The target is a bacterial 1,4-alpha-glucan branching enzyme.

Target sequence: MTASHTRTAEGKAHTTTDHEVIRDWAEERGGHPATVKATEEDGHAGILRIDFAPKDEGLDEISWDEFFRKFDESELAFLYQDETSDGKPSRFHKFVRRSSAG

Starting antibody Fv, with heavy (HC) and light (LC) chains each numbered sequentially: VH: EVQLVQSGAEVKKPGASVKVSCKASGYTFTSYAMHWVRQAPGQGLEWIGGISVGYGEAKYRRKFQGRVTMTADTSTSTVYMELSSLRSEDTAVYYCTRETPLWYDSFFKYWGQGTLVTVSS VL: DVQVTQSPSSLSASVGDRVTITCRSSQSNSDSDVESYISWYLHKPGKAPQLLIYGNSNRASGVPDRFSGSGSGTDFTLTISSLQPEDFATYYCLQDYGFTWTFGQGTKVEIK

Predicted starting complex, target first:
Amino acid sequence: MTASHTRTAEGKAHTTTDHEVIRDWAEERGGHPATVKATEEDGHAGILRIDFAPKDEGLDEISWDEFFRKFDESELAFLYQDETSDGKPSRFHKFVRRSSAG
Amino acid sequence: EVQLVQSGAEVKKPGASVKVSCKASGYTFTSYAMHWVRQAPGQGLEWIGGISVGYGEAKYRRKFQGRVTMTADTSTSTVYMELSSLRSEDTAVYYCTRETPLWYDSFFKYWGQGTLVTVSS
Amino acid sequence: DVQVTQSPSSLSASVGDRVTITCRSSQSNSDSDVESYISWYLHKPGKAPQLLIYGNSNRASGVPDRFSGSGSGTDFTLTISSLQPEDFATYYCLQDYGFTWTFGQGTKVEIK
Repeated sequence: MTASHTRTAEGKAHTTTDHEVIRDWAEERGGHPATVKATEEDGHAGILRIDFAPKDEGLDEISWDEFFRKFDESELAFLYQDETSDGKPSRFHKFVRRSSAG
Repeated sequence: EVQLVQSGAEVKKPGASVKVSCKASGYTFTSYAMHWVRQAPGQGLEWIGGISVGYGEAKYRRKFQGRVTMTADTSTSTVYMELSSLRSEDTAVYYCTRETPLWYDSFFKYWGQGTLVTVSS
Repeated sequence: DVQVTQSPSSLSASVGDRVTITCRSSQSNSDSDVESYISWYLHKPGKAPQLLIYGNSNRASGVPDRFSGSGSGTDFTLTISSLQPEDFATYYCLQDYGFTWTFGQGTKVEIK
């Protein structure tokens, strides 16, 4: 695990800002980058999501390039879980804000 | 517009299970997580757990792990919370609440009306 | 586990008083690269909780100006600048950290 993959807190959660880690985690679970339709403005992505099959009608799929552009612009970090308590792949994730210097 | 309507009050004996439902309307059901919060008499609010409705994965507060199961039925837009091995301490009003996410924050704006579960011999 | 401590547990106040409620979170593990946020709720017997403040300081839609939130890191404050009769209730902070949520134990605001 890279230095950016912090030690597991309670509940086996990890945080990262590494785009490849995020993409690999999502794609291994059948996830695609997406945005919530209701939050889009002027054709730009709104709130980010990972869309797992089956397709969620409330989401628009976007490219990883657009996803990560918005991810970085919004100063997000990716909080995720690798496995369920049963040892199966987990899809649990959320976006959190990077710590500010001030 | 967003509405969460819960099932009616329940009276149970110790050792039994209870399954409380929360029917959602007014939004895209699969796009938002649903959470359960309870309040026992004379006590504060207590988060029990939440479920990612879209793919059915749940996370529970540690003290409930092993006794609680949360599920979602997308065909009826309904979330369920089942609590087993009931004790008198589980007597409480149980609320469902929809997570309202922002970019890097979330909060509980929309709440069900609450379901009283009474556990007594 | 994150623990959230509210202070005071209860208070008596008169209409018109300024009321301050504090919320302090603990962190069992440091993940200092990630900010955490708090929301504040009002709860009256027989009613569902009502959101007042989200993201530490943002007033929810329809919440009167007398309610304000402040703080960051581990220390947060809810202020009611001039208490009104409808404000007698129990107030809770809620911290979202990781995949779990933790309520403070509540602050009951009673009429003097």

Every structure and every effect on binding here is a computational prediction, not a measurement.

## Design 1: LC D33G

The thing to know about LC D33G is that it is predicted to strengthen the interaction. In CDR-L1, the aspartate's backbone hydrogen-bonds to target S99, whereas the glycine makes no lasting contact. Elsewhere, HC E57 gains packing on target T84, while HC T30 and S31 lose hydrogen bonds. These contacts do not readily explain the gain, though glycine may let the loop relax. We keep the mutation.

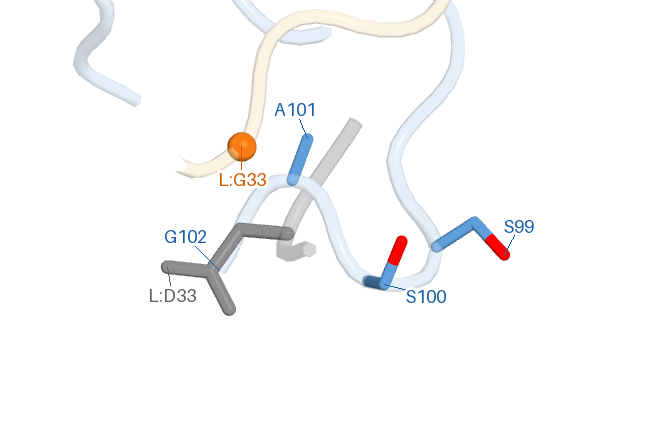
LC D33G near target S99 and S100, with the old side chain gray, the new one orange and target residues blue. In every panel, a dashed line is a polar contact in that particular model; the description keeps to bonds found in a majority of the models.

## Design 2: HC E57N and LC E35Q

The binder with HC E57N and LC E35Q is predicted to fall far short of the best design so far. HC E57, in CDR-H2, hydrogen-bonds to target S90 and the R91 backbone, while LC E35 bonds to target S100. With both acids replaced by neutral amides, the antibody cannot be placed reliably, and we cannot blame either mutation alone.

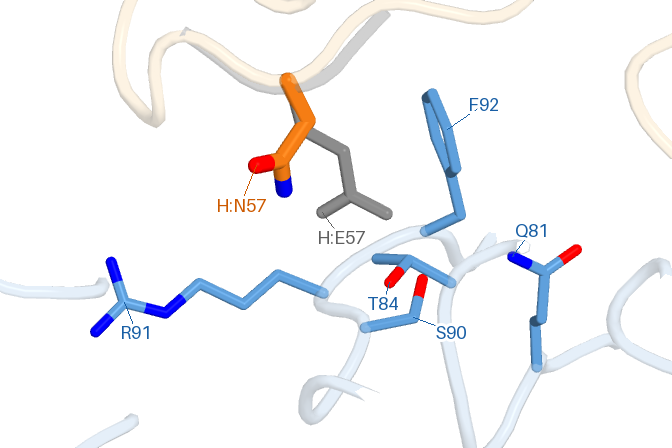
HC E57N overlaid on the earlier pose, near target S90, R91 and F92.

## Design 3: HC E57H and LC Y37H

For binding, HC E57H with LC Y37H is computed to be highly detrimental. Histidines replace both the glutamate that holds the target's S90 loop and a CDR-L1 tyrosine lying against target R97. No trustworthy pose emerges. HC E57 is the common suspect in designs 2 and 3, although neither isolates it.

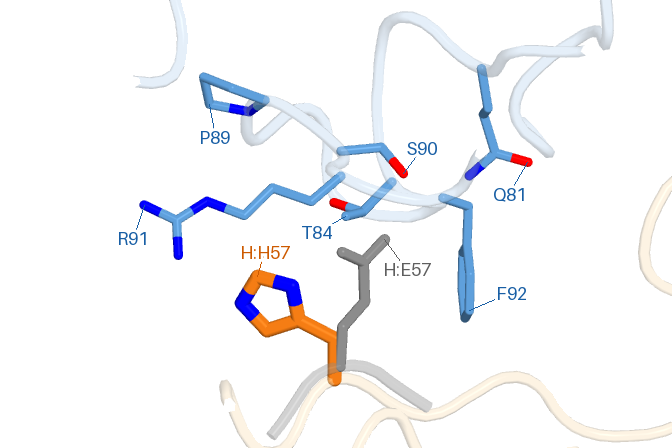
HC E57H overlaid on the earlier pose, near target T84, S90 and F92.

## Design 4: LC D31N

With LC D31N, the binder is expected to bind about as tightly. Neither residue at this CDR-L1 position keeps contact with the target, which probably explains why the charge matters little. We stay with design 1.

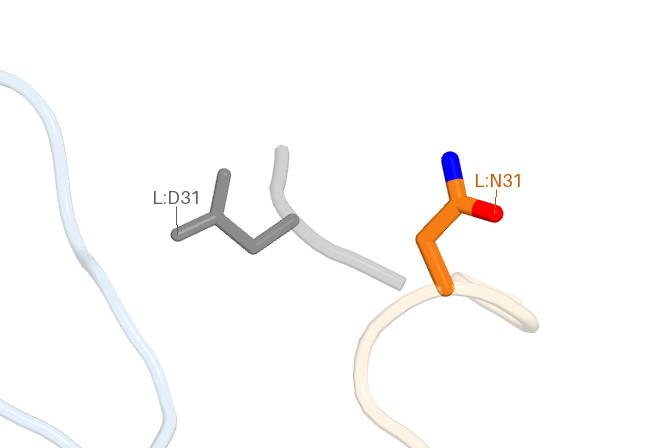
LC D31N, with the old binder overlaid on the new pose and no target residue close enough to draw.

## Design 5: LC F99Y

Here is the call for LC F99Y: predicted binding is sharply down. This CDR-L3 phenylalanine nestles among target A13, L79, Y80, F92, H93 and K94. Tyrosine adds only a hydroxyl, yet the binding mode becomes uncertain. The likely reason is a snug, largely nonpolar pocket that cannot accommodate a polar group.

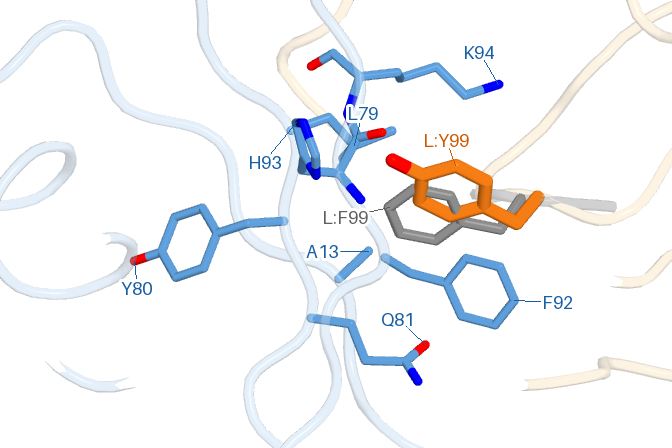
LC F99Y overlaid on the earlier pose, among target A13, L79, Y80 and F92.

## Design 6: HC P101V and HC S106Y

The pair HC P101V and HC S106Y is worth a look, because it improves predicted binding. Both sit in CDR-H3. The proline rests on target R49, which the valine only grazes. The serine has no stable partner, but the tyrosine reaches target K94 and hydrogen-bonds to the F95 backbone.

The pose also shifts: HC Y104 leaves target V96 and R97 for I47 and F95, and bonds to the target L48 backbone. The new tyrosine plausibly helps, but the credit belongs to the pair, and we keep both.

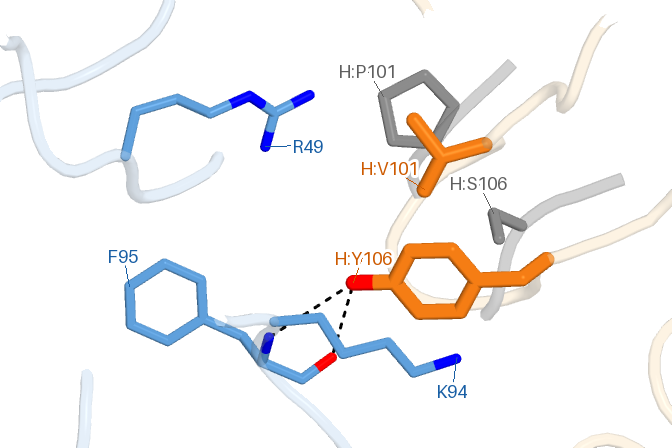
HC S106Y and HC P101V with target R49, K94 and F95.

## Design 7: HC D105Y

The thing to know about HC D105Y is that it weakens the modelled interaction. The CDR-H3 aspartate forms a salt bridge with target R97, and the tyrosine finds no steady contact to replace it. The pose moves, and HC Y104 gives up its new contacts and returns to target V96 and R97. Either loss could contribute.

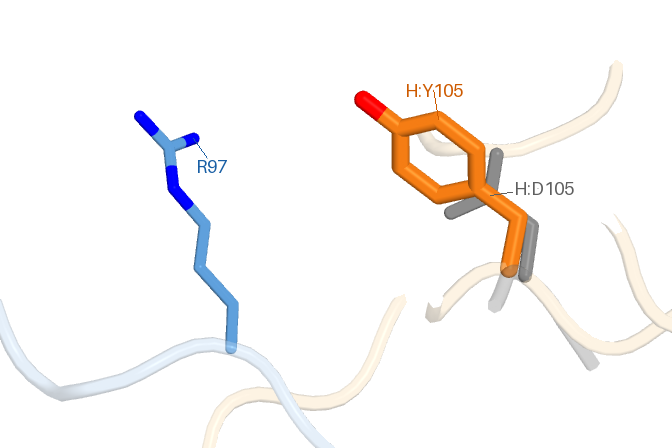
HC D105Y beside target R97.

## Design 8: HC Y104F

The binder with HC Y104F is predicted to underperform the best design so far. The tyrosine lies against target I47, L76 and F95 and hydrogen-bonds to the L48 backbone. Phenylalanine retains only L76, and the salt bridge from HC D105 to target R97 also goes. The hydroxyl appears to anchor the ring against this nonpolar patch.

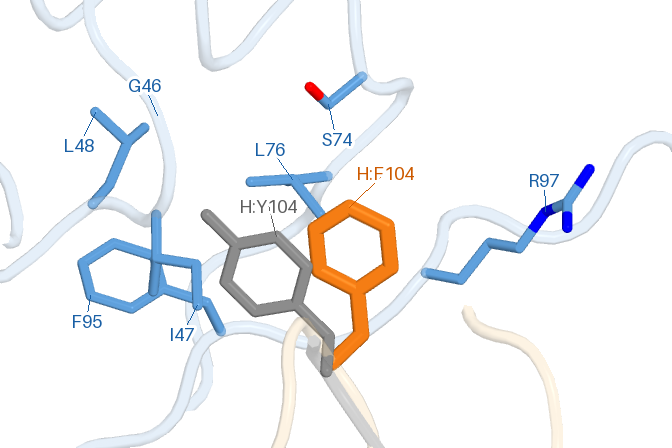
HC Y104F with target I47, L48, L76 and F95.

## Design 9: HC W103Y

For binding, HC W103Y is predicted to be beneficial. The tryptophan leans on target I47, whereas the tyrosine uses its backbone to hydrogen-bond to target R97. In the shifted pose, HC V101 takes up the I47 contact, and HC T30 and S31 regain bonds to target D56 and R49. The smaller ring may let the heavy chain seat better. We keep it.

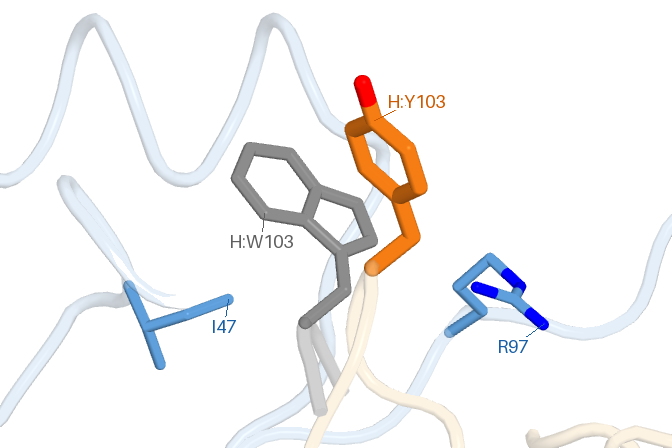
HC W103Y with target I47 and R97.

## Design 10: HC D105Y

With HC D105Y on this new background, the binder is expected to bind less tightly. Again the salt bridge to target R97 disappears and the tyrosine stays unengaged. LC G98 and F99 pick up contacts with target K94, but HC V101 loses target I47 and HC Y103 loses its bond to target R97.

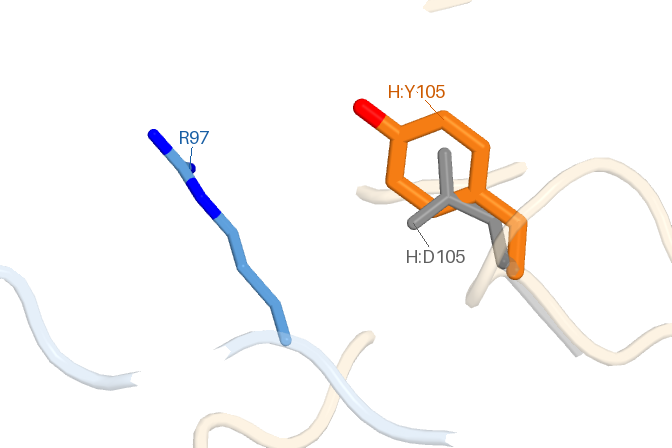
HC D105Y and nearby target R97.

## Design 11: HC D105Y and LC D96L

Here is the call for HC D105Y with LC D96L: predicted binding is up. In place of the aspartate's salt bridge, HC Y105 now lies along target R97 and hydrogen-bonds to it. In CDR-L3, leucine trades a salt bridge with target K94 for packing, while HC E99 steps in as that lysine's charge partner.

Because HC D105Y alone hurts on the same background, the gain depends on LC D96L, although we never see that mutation by itself. The lesson is that a mutation's effect must be read in context. We keep both.

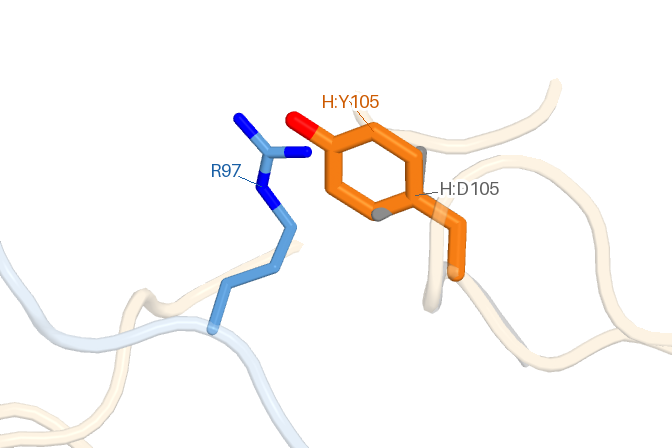
HC D105Y shown with target R97.

## Design 12: HC Y103L and HC Y106N

The pair HC Y103L and HC Y106N is worth a look, because it impairs predicted binding. Leucine loses the contacts with target G43 and R97 and only brushes the patch around I47. Asparagine scarcely reaches target K94 and F95 and lacks the tyrosine's bond to the F95 backbone. Smaller side chains probably fill this region poorly, but their effects cannot be separated.

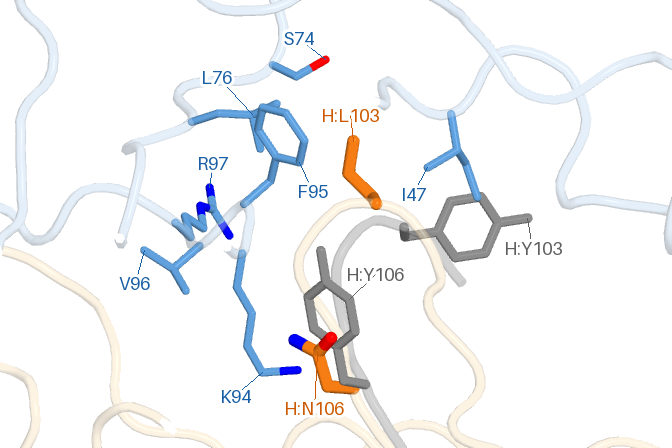
HC Y103L and HC Y106N with target I47, K94, F95 and R97.

## Design 13: HC Y103H and HC Y105F

The thing to know about HC Y103H with HC Y105F is that it leaves the predicted interaction about the same. Histidine preserves the backbone bond to target R97, and phenylalanine still lies against that arginine. Packing on target G43 and the HC Y105 hydroxyl therefore seem dispensable. We stay with design 11.

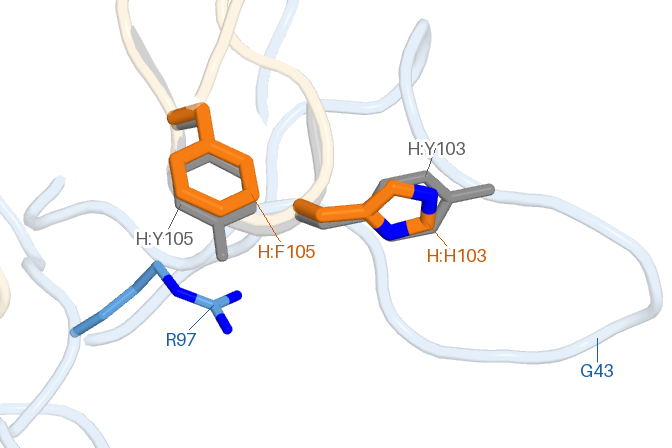
HC Y103H and HC Y105F with target G43 and R97.

## Design 14: HC R98N

The binder with HC R98N is predicted to roughly match the best design so far. The arginine, at the base of CDR-H3, forms a salt bridge with target E41, while asparagine has no lasting contact. That bridge apparently adds little, as is common when water competes for the charges. We retain arginine.

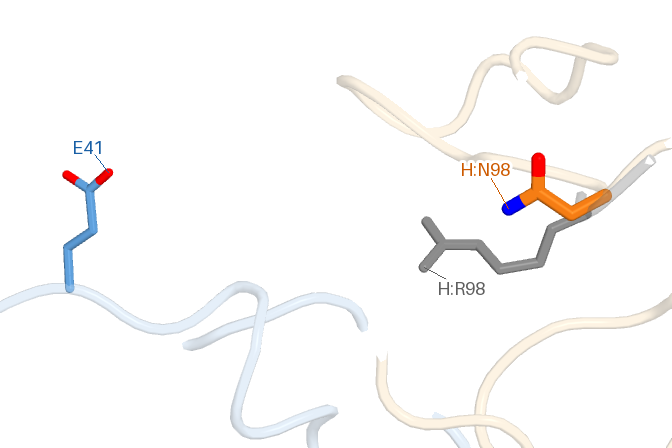
HC R98N beside target E41.

## Design 15: LC F99D

For binding, LC F99D is computed to be severely detrimental. The ring that sits among target A13, L79, Y80 and F92 gives way to a short, charged side chain, and no dependable pose remains. Together with LC F99Y, this suggests that the pocket needs nonpolar bulk.

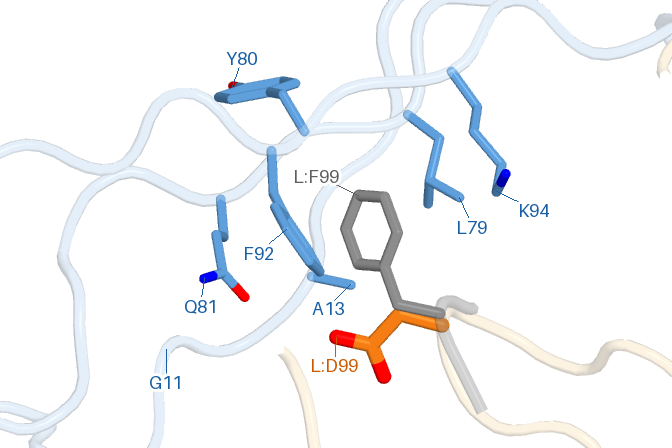
LC F99D overlaid on the earlier pose, among target A13, L79, Y80 and F92.

## Design 16: HC S52D and HC R98K

With HC S52D and HC R98K, the binder is expected to bind about as tightly. In CDR-H2, aspartate touches target F92 as serine does. Lysine keeps the positive charge but loses the bridge to target E41, again suggesting that this pairing is optional. We keep neither mutation.

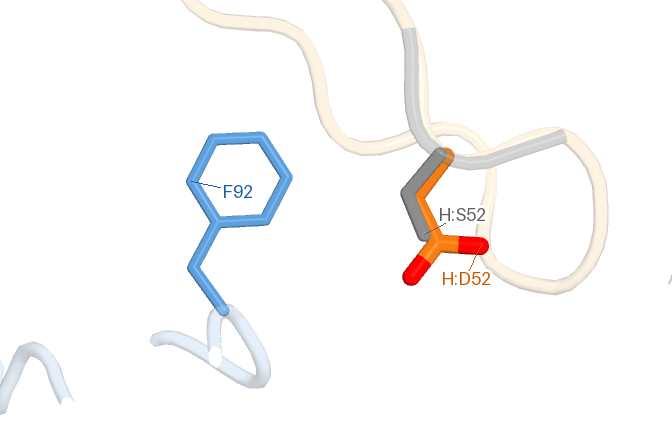
HC S52D beside target F92.

## Design 17: HC T100Q and HC Y106N

Here is the call for HC T100Q with HC Y106N: predicted binding is down. Threonine only skims target E41, and glutamine holds nothing steadily. Asparagine loses the packing and hydrogen bond at target F95 and hardly meets K94. Neighboring HC V101 and Y103 also lose contacts. HC Y106N, shared with design 12, is the likelier cause, though it is never tested alone.

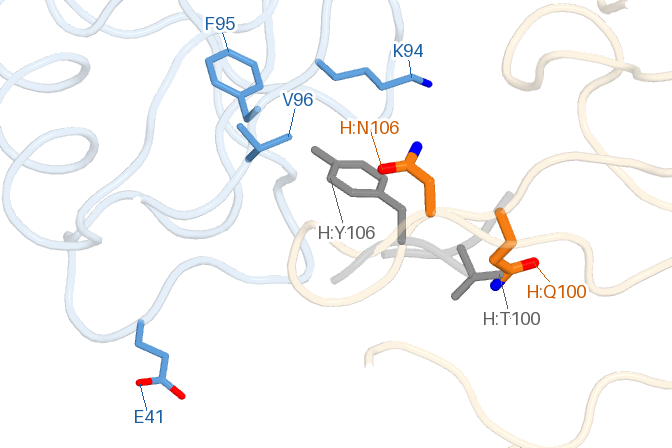
HC Y106N and HC T100Q with target E41, K94 and F95.

## Design 18: HC E57R

HC E57R is worth a look, because it greatly impairs predicted binding. Glutamate fits against target T84, S90 and F92 and hydrogen-bonds to S90 and the R91 backbone. Arginine keeps none of this, the pose shifts, and HC S31, Y55 and K59 lose contacts too. A long, positive hydrogen-bond donor seems a poor substitute where the target loop suits an acceptor.

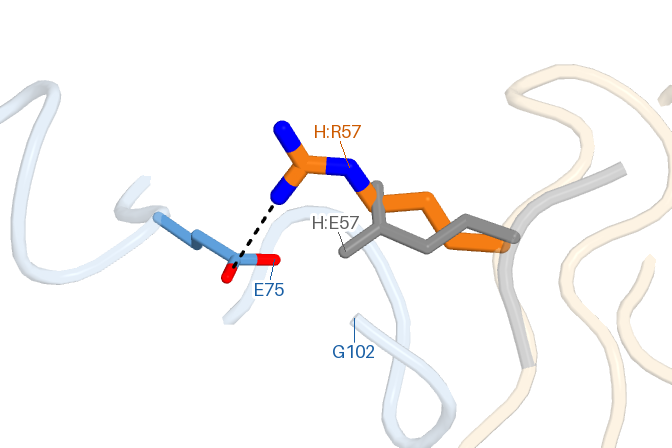
HC E57R near target E75 and G102, with the old binder overlaid on the new pose.

## What the predictions favor

Design 11 is the best overall, with predicted binding far above the start. It carries HC P101V, W103Y, D105Y and S106Y, plus LC D33G and D96L.

Its sequence: VH: EVQLVQSGAEVKKPGASVKVSCKASGYTFTSYAMHWVRQAPGQGLEWIGGISVGYGEAKYRRKFQGRVTMTADTSTSTVYMELSSLRSEDTAVYYCTRETVLYYYYFFKYWGQGTLVTVSS VL: DVQVTQSPSSLSASVGDRVTITCRSSQSNSDSGVESYISWYLHKPGKAPQLLIYGNSNRASGVPDRFSGSGSGTDFTLTISSLQPEDFATYYCLQLYGFTWTFGQGTKVEIK

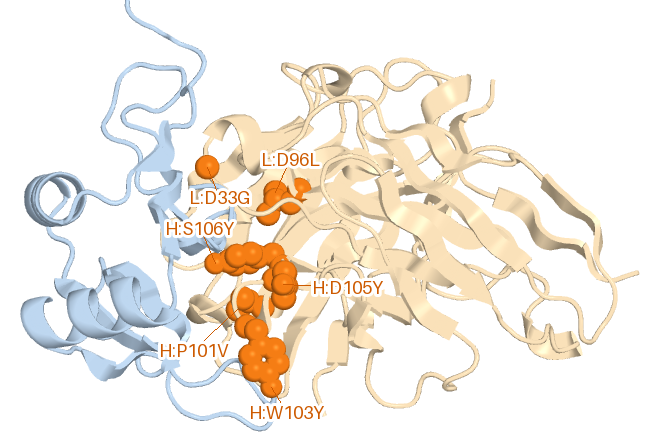
The whole final complex, with the target pale blue, the binder pale orange and side chains that differ from the start as orange spheres.

The predictions favor two anchors beside target F92: phenylalanine at LC 99 for the nonpolar pocket, and glutamate at HC 57 for the S90 loop. They also favor an aromatic CDR-H3, with tyrosines at HC 104 and 106 that both pack and hydrogen-bond to the target backbone. Tyrosine is preferred to tryptophan at HC 103, where histidine also appears acceptable. An aromatic ring at HC 105 suits target R97, but only in designs with leucine at LC 96. Glycine is favored over aspartate at LC 33, while LC 31, HC 52 and HC 98 tolerate the changes tried.

The predictions argue against adding polarity at LC 99, replacing HC E57, removing the HC Y104 hydroxyl and, less certainly, shrinking HC Y106.